# Nanobody Variants Against a GNAT Family N-Acetyltransferase from Bacillales

Target, GNAT family N-acetyltransferase (Bacillales): MQYYKIDKITKENFGNSFGNIYGIDQFIGETEYWNRGVGTLLVSSVVSFLYEHEKADKVIMDPQVRNLRALRCYEKCGFKKVKILPKHELHEGEYRDCWLIEHTRD

Starting nanobody, the first template, numbered sequentially: QVQLQESGGGLVQPGGSLRLSCAASGFTFSAYDMRWYRQAPGEEREFVAFINFSDDYTNYADSVKGRFTISRDNGKNTLYLQMNSLKPEDTAVYFCVATRRLRGASWGQGTQVTVSS

A model of the two together, with the target as the first chain:
Amino acid sequence: MQYYKIDKITKENFGNSFGNIYGIDQFIGETEYWNRGVGTLLVSSVVSFLYEHEKADKVIMDPQVRNLRALRCYEKCGFKKVKILPKHELHEGEYRDCWLIEHTRD
Amino acid sequence: QVQLQESGGGLVQPGGSLRLSCAASGFTFSAYDMRWYRQAPGEEREFVAFINFSDDYTNYADSVKGRFTISRDNGKNTLYLQMNSLKPEDTAVYFCVATRRLRGASWGQGTQVTVSS
Repeated sequence: MQYYKIDKITKENFGNSFGNIYGIDQFIGETEYWNRGVGTLLVSSVVSFLYEHEKADKVIMDPQVRNLRALRCYEKCGFKKVKILPKHELHEGEYRDCWLIEHTRD
Repeated sequence: QVQLQESGGGLVQPGGSLRLSCAASGFTFSAYDMRWYRQAPGEEREFVAFINFSDDYTNYADSVKGRFTISRDNGKNTLYLQMNSLKPEDTAVYFCVATRRLRGASWGQGTQVTVSS
């Protein structure tokens, strides 16, 4: 799982947002841990690190709409669905719709 | 690593045309949204044009609509900007910009366009 700072171009592209925003991605290999209940711990730990050490105001992710198991896990971690991003990702020659999801400190 | 190199800038008279190119390497070009930005002396960088990675949507700043055309050739890993009816206010350094999903933008070094008599 990787994290990165959201820049001005990306904020403008996906909505007018202020503050220190970070994004989180997952790797395909990490999905095996979701079946063991480790996924919520990993996601929650990264979110807490971003709030504590990077002083994030908001954390966002863009999981594919079809990845129901991961979406369920992120929602258990406190992420909320914001909107669909149509044709957001090219994956193995196919366009994939994604959810924009966010976690805020409340 | 994302590498972007602009070319095609130069000096042109008002009403003239230029075609900018941006050669891309080090990444899967067809998976990236592409933009042109420009920066005049003493100004902030401003948006010029956008083309999505699937090549089915474009968008332009109001100041260039009808005069500029963004395009891409995924077979040559190249982004283009056709600039027609150039005006002195189009004088700027033009930057090629690549983004993918929520990741941060990668910027080229820029190419100078000067529109003057």

The structures and the outcomes below are all computed estimates of interface quality, and no experiment stands behind them.

## Trial 1: F to E at position 53

This CDR2 change ranked far lower than the template, which was kept. In the template, the binder's F53 packed against target residues K87, H88, E89, L90 and Y95. The model gave no reliable placement for E53, so its new contacts are unknown. A likely reason is that a charged side chain replaced a nonpolar ring that had been packing.

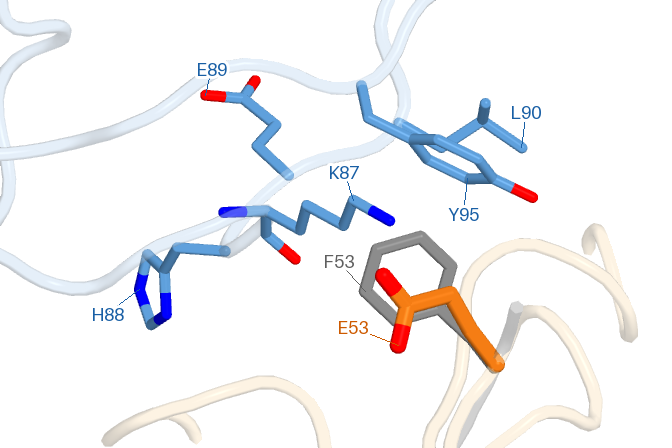
F to E at binder position 53, laid onto the earlier design's pose, with the old side chain in gray, the new one in orange and target residues K87, H88, E89, L90 and Y95 in blue. Only one of the repeated predictions is pictured each time, with dashes for its possible hydrogen bonds; the discussion ignores those that don't recur across predictions.

## Trial 2: V to T at position 97 and G to Y at position 104

The two CDR3 changes were together predicted to be strongly deleterious, and the template stayed. Neither original residue did much at the interface: V97 only grazed the target's I9, and G104 only grazed D7. No trustworthy pose was available for the variant. Tyrosine's much greater bulk at 104 may have been hard to fit, but the pair cannot show which change did the harm.

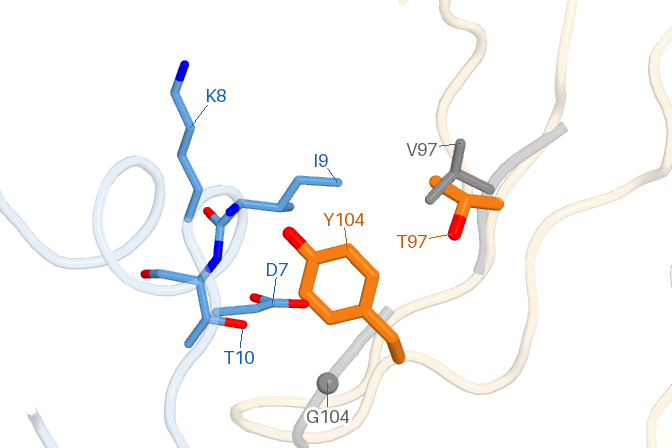
G to Y at position 104 and V to T at position 97, laid onto the earlier design's pose, with target residues D7, K8, I9 and T10.

## Trial 3: T to S at position 99 and L to N at position 102

Computed binding went down sharply with this CDR3 pair, so the template was unchanged. T99 had made only slight contact with the target's I9. L102 was far more engaged, packing on Y4, T10, F14, I60, M61 and D62 of the target. The variant's own contacts could not be modelled with confidence. Polar asparagine probably suited the nonpolar members of that group poorly, though the serine change was not tested separately.

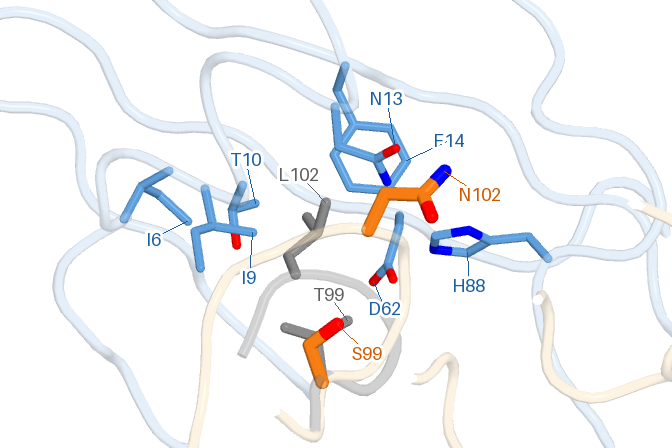
L to N at position 102 and T to S at position 99, laid onto the earlier design's pose, with target residues I6, I9, T10, N13, F14, D62 and H88.

## Trial 4: R to G at position 101

By the score, this single CDR3 change was far inferior, and the template was retained. The binder's R101 had formed salt bridges with target residues D25, D62 and E89, and had also packed on D62, H88 and E89. Glycine has no side chain to replace any of this, and the variant's pose was not dependable. Losing a positive charge that faced three acidic residues is the probable cause.

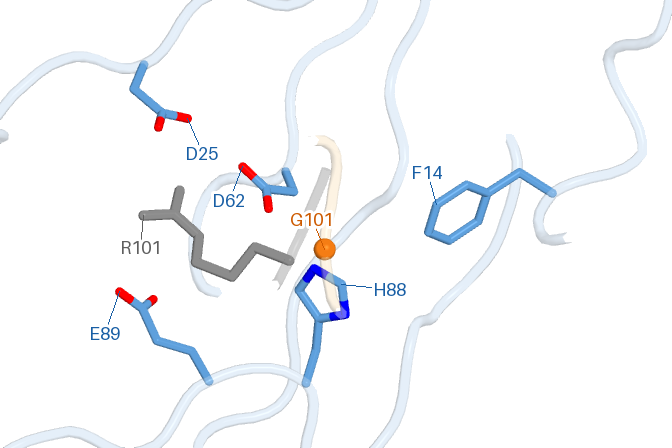
R to G at position 101, with target residues F14, D25, D62, H88 and E89.

## Trial 5: L to R at position 102 and R to L at position 103

This CDR3 pair was computed to be highly unfavorable, leaving the template in place. L102 had packed on the target's Y4, T10, F14, I60, M61 and D62. Its neighbor R103 had hydrogen-bonded to Q2, packed on Y4 and formed a salt bridge with D25. The variant had no confident placement. The pair put a charge where a nonpolar side chain had packed and removed one that had paired with an acid, which may explain the drop without dividing the blame.

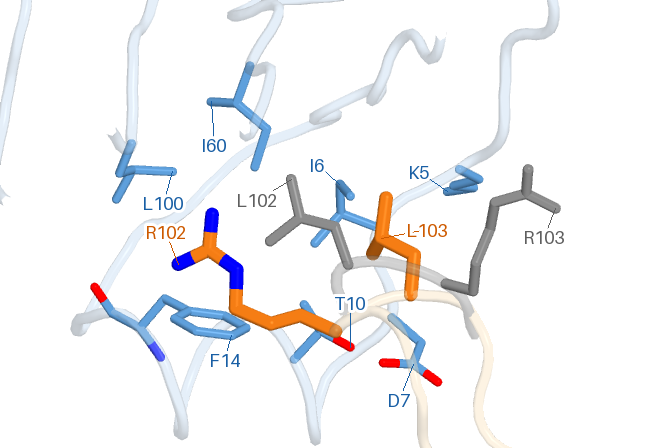
L to R at position 102 and R to L at position 103, laid onto the earlier design's pose, with target residues K5, I6, D7, T10, F14, I60 and L100.

## Trial 6: R to N at position 101 and L to I at position 102

The double change in CDR3 ranked far lower, and the template carried on. It affected both the arginine that bridged the target's D25, D62 and E89 and the leucine that packed around F14, I60 and M61. No reliable new contacts were modelled. Isoleucine is still nonpolar, whereas asparagine is uncharged, so the lost charge at 101 is the likelier culprit. That fits trial 4, but this pair does not prove it.

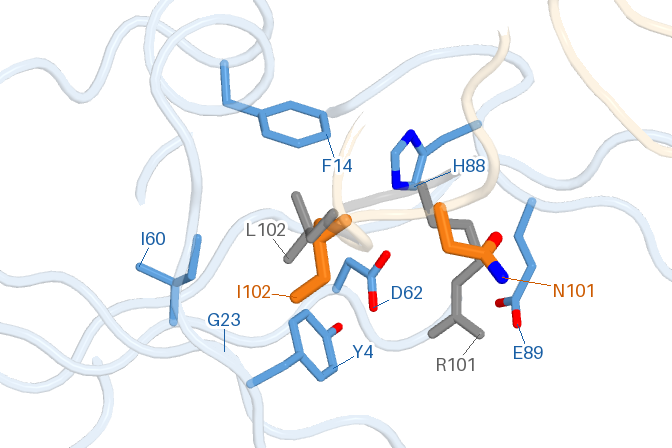
L to I at position 102 and R to N at position 101, with target residues Y4, F14, G23, I60, D62, H88 and E89.

## Trial 7: S to F at position 54 and A to P at position 105

This combination of a CDR2 and a CDR3 change was predicted to be plainly deleterious, so the template did not change. F54 gained packing on the target's K87 and kept the contact with Y95 that S54 had made. P105 packed on D7 and I9, but the backbone hydrogen bond from A105 to D7 was gone. Proline's constrained backbone may have cost that bond, although the two changes were not separated.

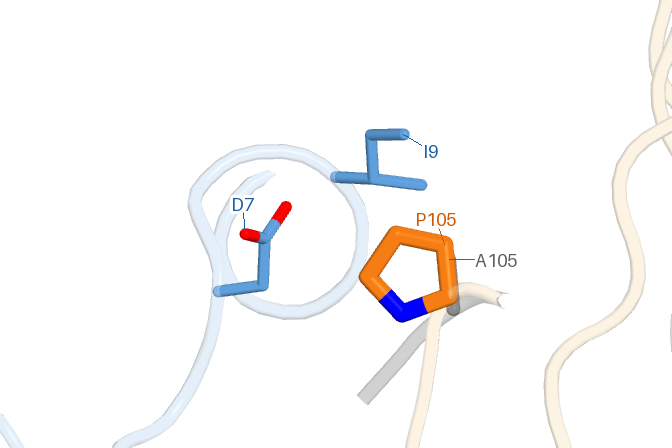
A to P at position 105, with target residues D7 and I9.

## Trial 8: L to E at position 102 and G to R at position 104

Computed binding again went down by a wide margin, and the template was kept. In the template, L102 had its broad packing on the target, including F14, I60, M61 and D62, while G104 merely grazed D7. The new side chains had no dependable pose. Glutamate put a negative charge where L102 had packed, close to the acidic D62, which was probably unfavorable. The contribution of R104 remains unresolved.

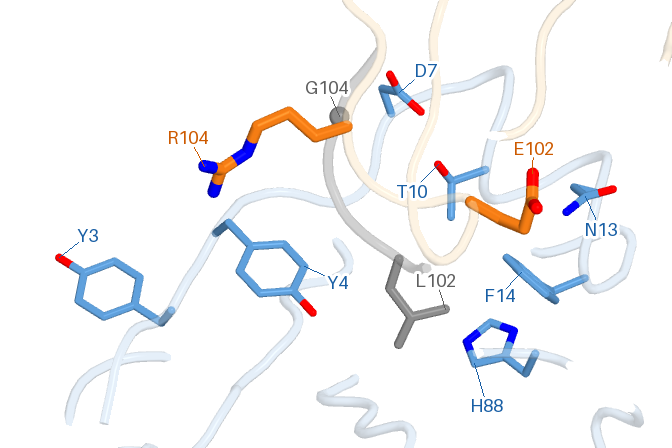
L to E at position 102 and G to R at position 104, laid onto the earlier design's pose, with target residues Y3, Y4, D7, T10, N13, F14 and H88.

## Trial 9: F to L at position 53 and R to G at position 101

The pair was inferior by the score, and the template stood. L53 packed only on the target's Y95, where F53 had also covered K87, H88, E89 and L90, but its backbone gained a hydrogen bond to Y95. G101 only brushed F14, D62 and H88, and all three salt bridges of R101 were absent. The missing charge at 101 is a reasonable explanation, while the effect of L53 was not isolated.

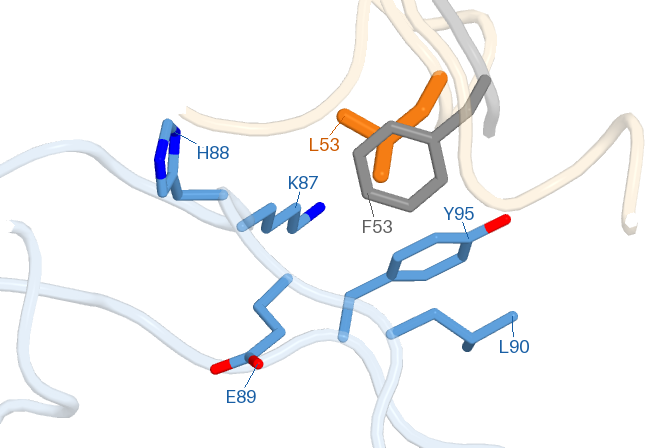
F to L at position 53, with target residues K87, H88, E89, L90 and Y95.

## Trial 10: F to Y at position 53 and L to T at position 102

This CDR2 and CDR3 pair ranked far lower than the template, which remained in use. Tyrosine kept an aromatic ring at 53, where F53 had packed along the target from K87 to L90 and on Y95. Threonine at 102 was smaller and more polar than the leucine it replaced. With no confident pose, the new contacts are unknown. Weaker filling of the space around F14, I60 and M61 is a plausible cause, but not an isolated one.

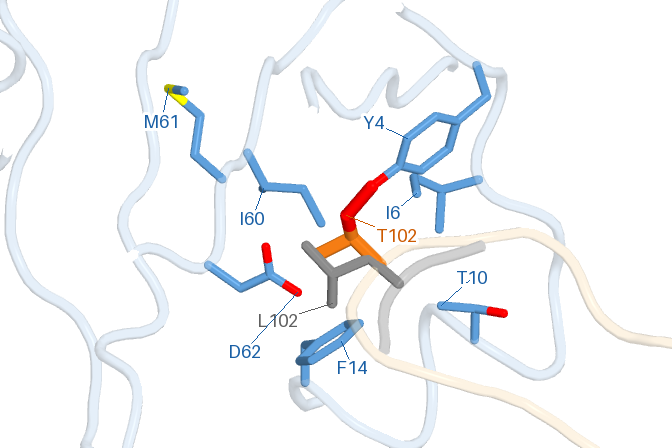
L to T at position 102, with target residues Y4, I6, T10, F14, I60, M61 and D62.

## Trial 11: G to P at position 104

This single CDR3 change was superior by the score, and the design carrying P104 became the new template. G104 had only skimmed the target's D7, whereas P104 packed on Y4. Proline probably helped by offering a compact nonpolar surface to that aromatic residue.

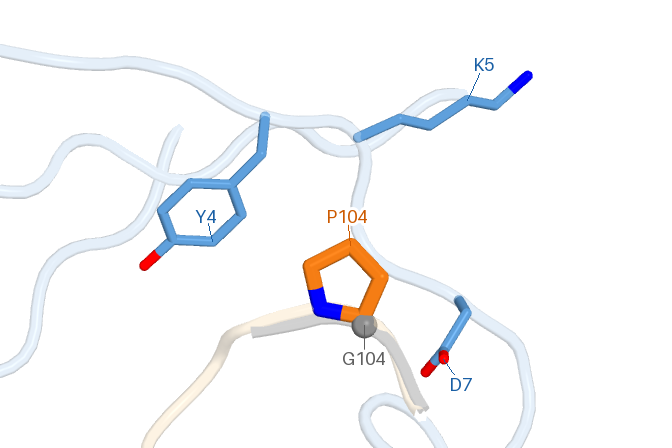
G to P at position 104, with target residues Y4, K5 and D7.

## Trial 12: F to L at position 53 and S to G at position 54

The two CDR2 changes were predicted to be neutral together, and the template with P104 was kept. L53 packed on the target's E89 and Y95 and made a backbone hydrogen bond to Y95, a smaller footprint than that of F53. G54 only grazed Y95, on which S54 had packed. Elsewhere, the binder's R100 lost a salt bridge with E89. These contacts, mostly losses, do not explain why the score held level.

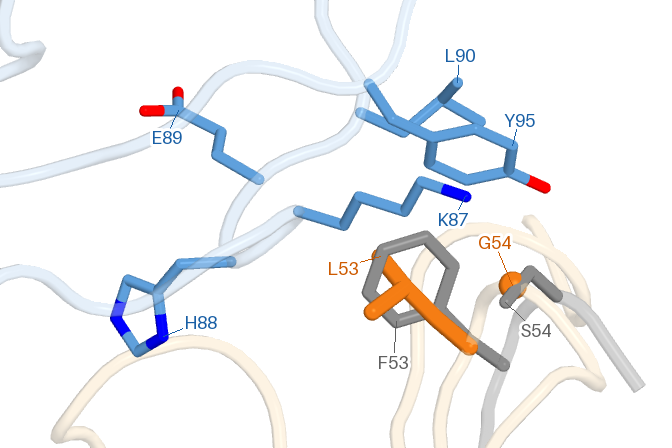
F to L at position 53 and S to G at position 54, with target residues K87, H88, E89, L90 and Y95.

## Trial 13: S to R at position 30 and F to L at position 53

Together, these CDR1 and CDR2 changes were computed to be favorable, and both entered the template alongside P104. R30 packed on the target's L90, which S30 had barely reached. L53 kept only the packing on Y95. Away from the changes, the binder's Y37 gained a hydrogen bond to E12, while R100 lost its salt bridge with E89. Arginine's greater length may have helped by extending contact to L90, but the gain belongs to the pair.

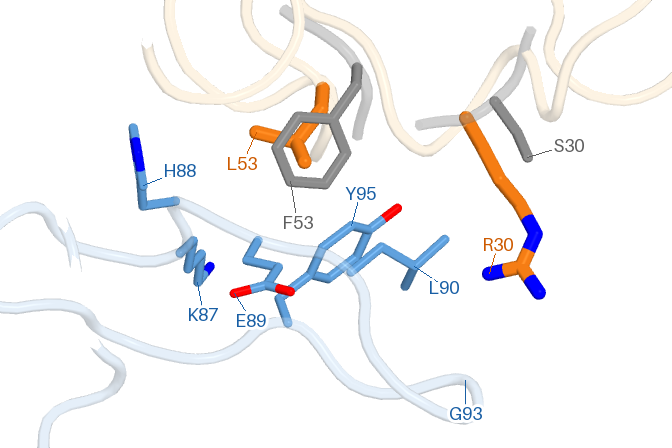
F to L at position 53 and S to R at position 30, with target residues K87, H88, E89, L90, G93 and Y95.

## Trial 14: D to Y at position 33 and R to Y at position 100

This CDR1 and CDR3 pair ranked higher, and both tyrosines were carried into the template. Neither D33 nor R100 had held a steady contact with the target. Y33 packed on H88 and hydrogen-bonded to it, while Y100 only grazed E89. The backbone of R30 also gained a hydrogen bond to Y95. Y33 probably helped by bringing a large, partly polar aromatic side chain to H88, though Y100 was not tested apart from it.

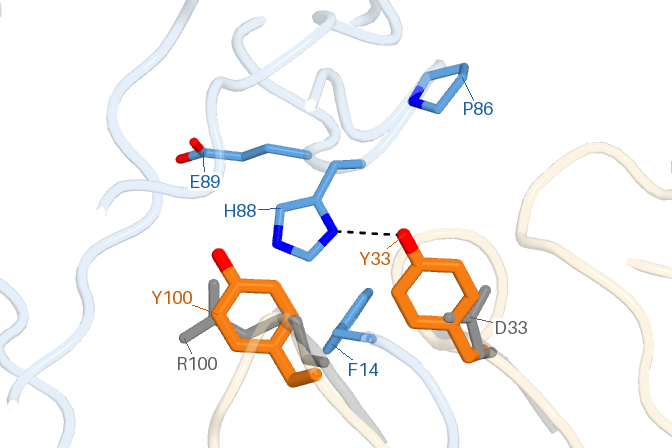
D to Y at position 33 and R to Y at position 100, with target residues F14, P86, H88 and E89.

## Trial 15: L to A at position 53

Shortening this CDR2 side chain was predicted to be neutral, so the template kept L53. A53 still packed on the target's Y95, and its backbone added a hydrogen bond to the same residue. The retained contact with Y95 may be why so little changed despite the smaller side chain.

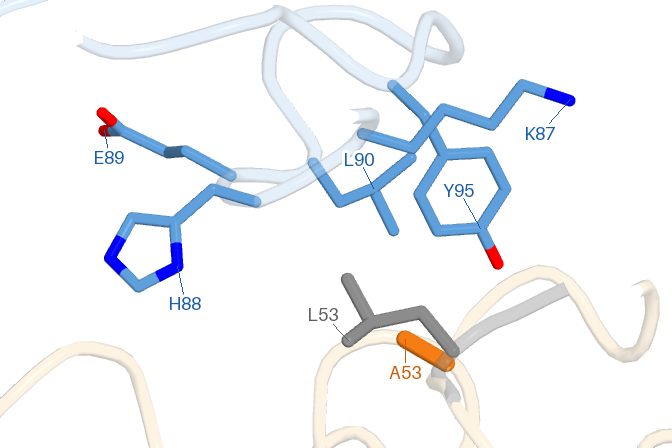
L to A at position 53, with target residues K87, H88, E89, L90 and Y95.

## Trial 16: L to R at position 102

Tested alone, this CDR3 change was far inferior by the score, and the template was retained. R102 made many contacts with the target: packing on I6, F14, I60 and D62, a side-chain hydrogen bond to the backbone of I24, and salt bridges with D25 and D62. Y33, R35 and T99 also gained contacts with N13 or E12. However, packing at 102 on Y4, T10 and M61 was gone, and R101 lost its salt bridge with D25 and its packing on D62. A charged side chain was probably a poor substitute in this largely nonpolar setting, even with new polar contacts.

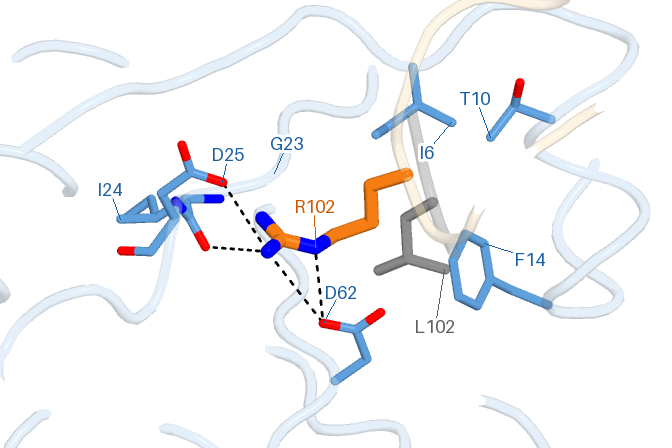
L to R at position 102, with target residues I6, T10, F14, G23, I24, D25 and D62.

## Trial 17: L to R at position 53 and V to A at position 97

Computed binding went down greatly with this CDR2 and CDR3 pair, and the template was unchanged. R53 still packed on the target's Y95 and its side chain hydrogen-bonded to the backbone of K87, while A97 lost the faint touch of V97 on I9. Y100 and L102 gained contacts with L90 and L100, respectively. Against that, R30 no longer packed on L90, and Y33 lost both its packing on H88 and its hydrogen bond to it. Those losses may account for the drop, but the pair leaves their origin open.

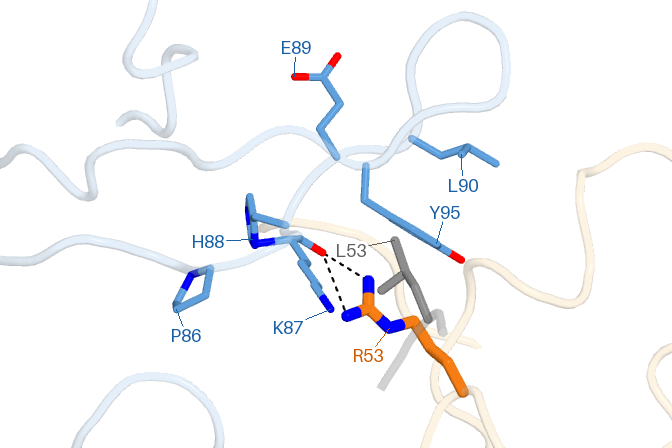
L to R at position 53, with target residues P86, K87, H88, E89, L90 and Y95.

## Trial 18: F to W at position 50 and L to Y at position 53

These two CDR2 changes were predicted to be strongly deleterious, leaving the template as it was. Y53 packed on the target's K87 as well as Y95, but W50 lost the slight contact that F50 had made with N13. Y33 lost its packing and hydrogen bond with H88, and S54 no longer packed on Y95. The combined extra bulk may have disturbed these neighbors, and neither change can be singled out.

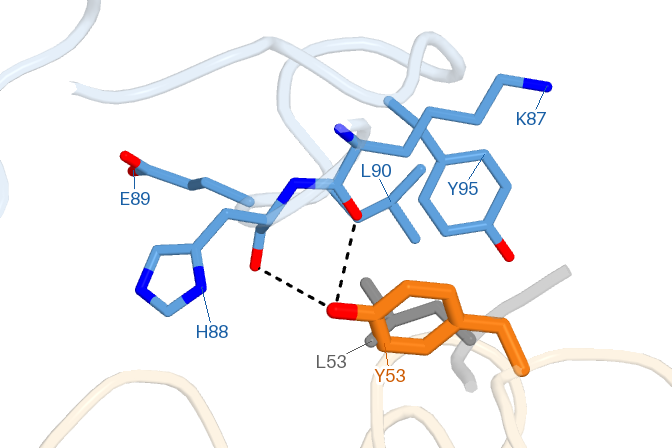
L to Y at position 53, with target residues K87, H88, E89, L90 and Y95.

## Trial 19: Y to P at position 33 and R to Y at position 35

This CDR1 pair ranked lower, and the template was kept. P33 made no steady contact with the target, so the packing and hydrogen bond between Y33 and H88 disappeared. Y35 preserved what R35 had done, packing on I9 and hydrogen-bonding to N13. The backbone hydrogen bond from R30 to Y95 was also lost. Proline's lack of a polar aromatic group at 33 is the likelier reason, although the changes were made together.

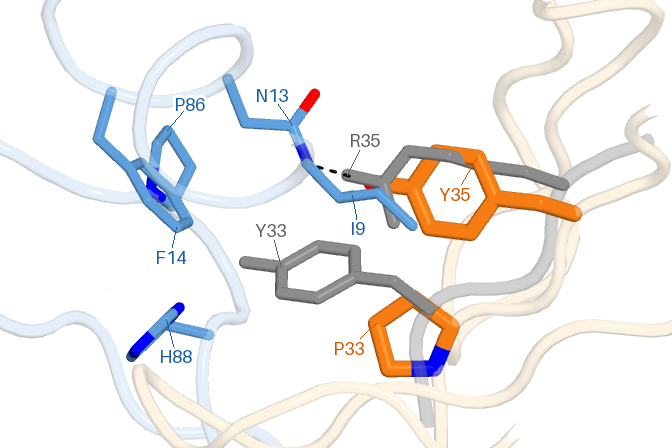
R to Y at position 35 and Y to P at position 33, with target residues I9, N13, F14, P86 and H88.

## Final design

The template from trial 14 remained the best overall and ranked far higher than the starting design. It carried R30, Y33, L53, Y100 and P104.

Final nanobody: QVQLQESGGGLVQPGGSLRLSCAASGFTFRAYYMRWYRQAPGEEREFVAFINLSDDYTNYADSVKGRFTISRDNGKNTLYLQMNSLKPEDTAVYFCVATYRLRPASWGQGTQVTVSS

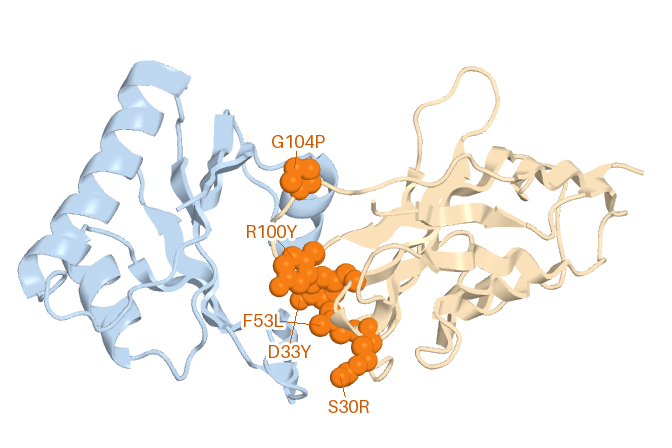
The whole final complex, with the target in pale blue, the binder in pale orange and the side chains that differ from the start as orange spheres.

## What this target wants from a binder

The predictions favor a CDR3 centered on R101, L102 and R103. Position 101 calls for a positive charge facing the target's D25, D62 and E89; glycine there failed alone. Position 102 favors leucine against Y4, F14, I60 and M61. Arginine failed there alone, while asparagine, glutamate, threonine and isoleucine failed only in combinations. R103 appears useful beside Q2, Y4 and D25, but was never tested separately.

At 104, compact proline against Y4 is favored; the bulkier tyrosine and arginine fared badly, each with a partner change. Keeping A105 and its backbone bond to D7 seems prudent, though proline there was also tested only in a pair.

Around H88, L90 and Y95, the predictions favor Y33 and R30, with credit shared with their partner changes. Position 53 tolerates modest nonpolar side chains: leucine and alanine scored alike. Charge is best avoided there, since glutamate failed alone and arginine failed in a pair. Tyrosine at 53 also did poorly, but only in company. Finally, new contacts are not enough if they displace established ones, as R102 showed.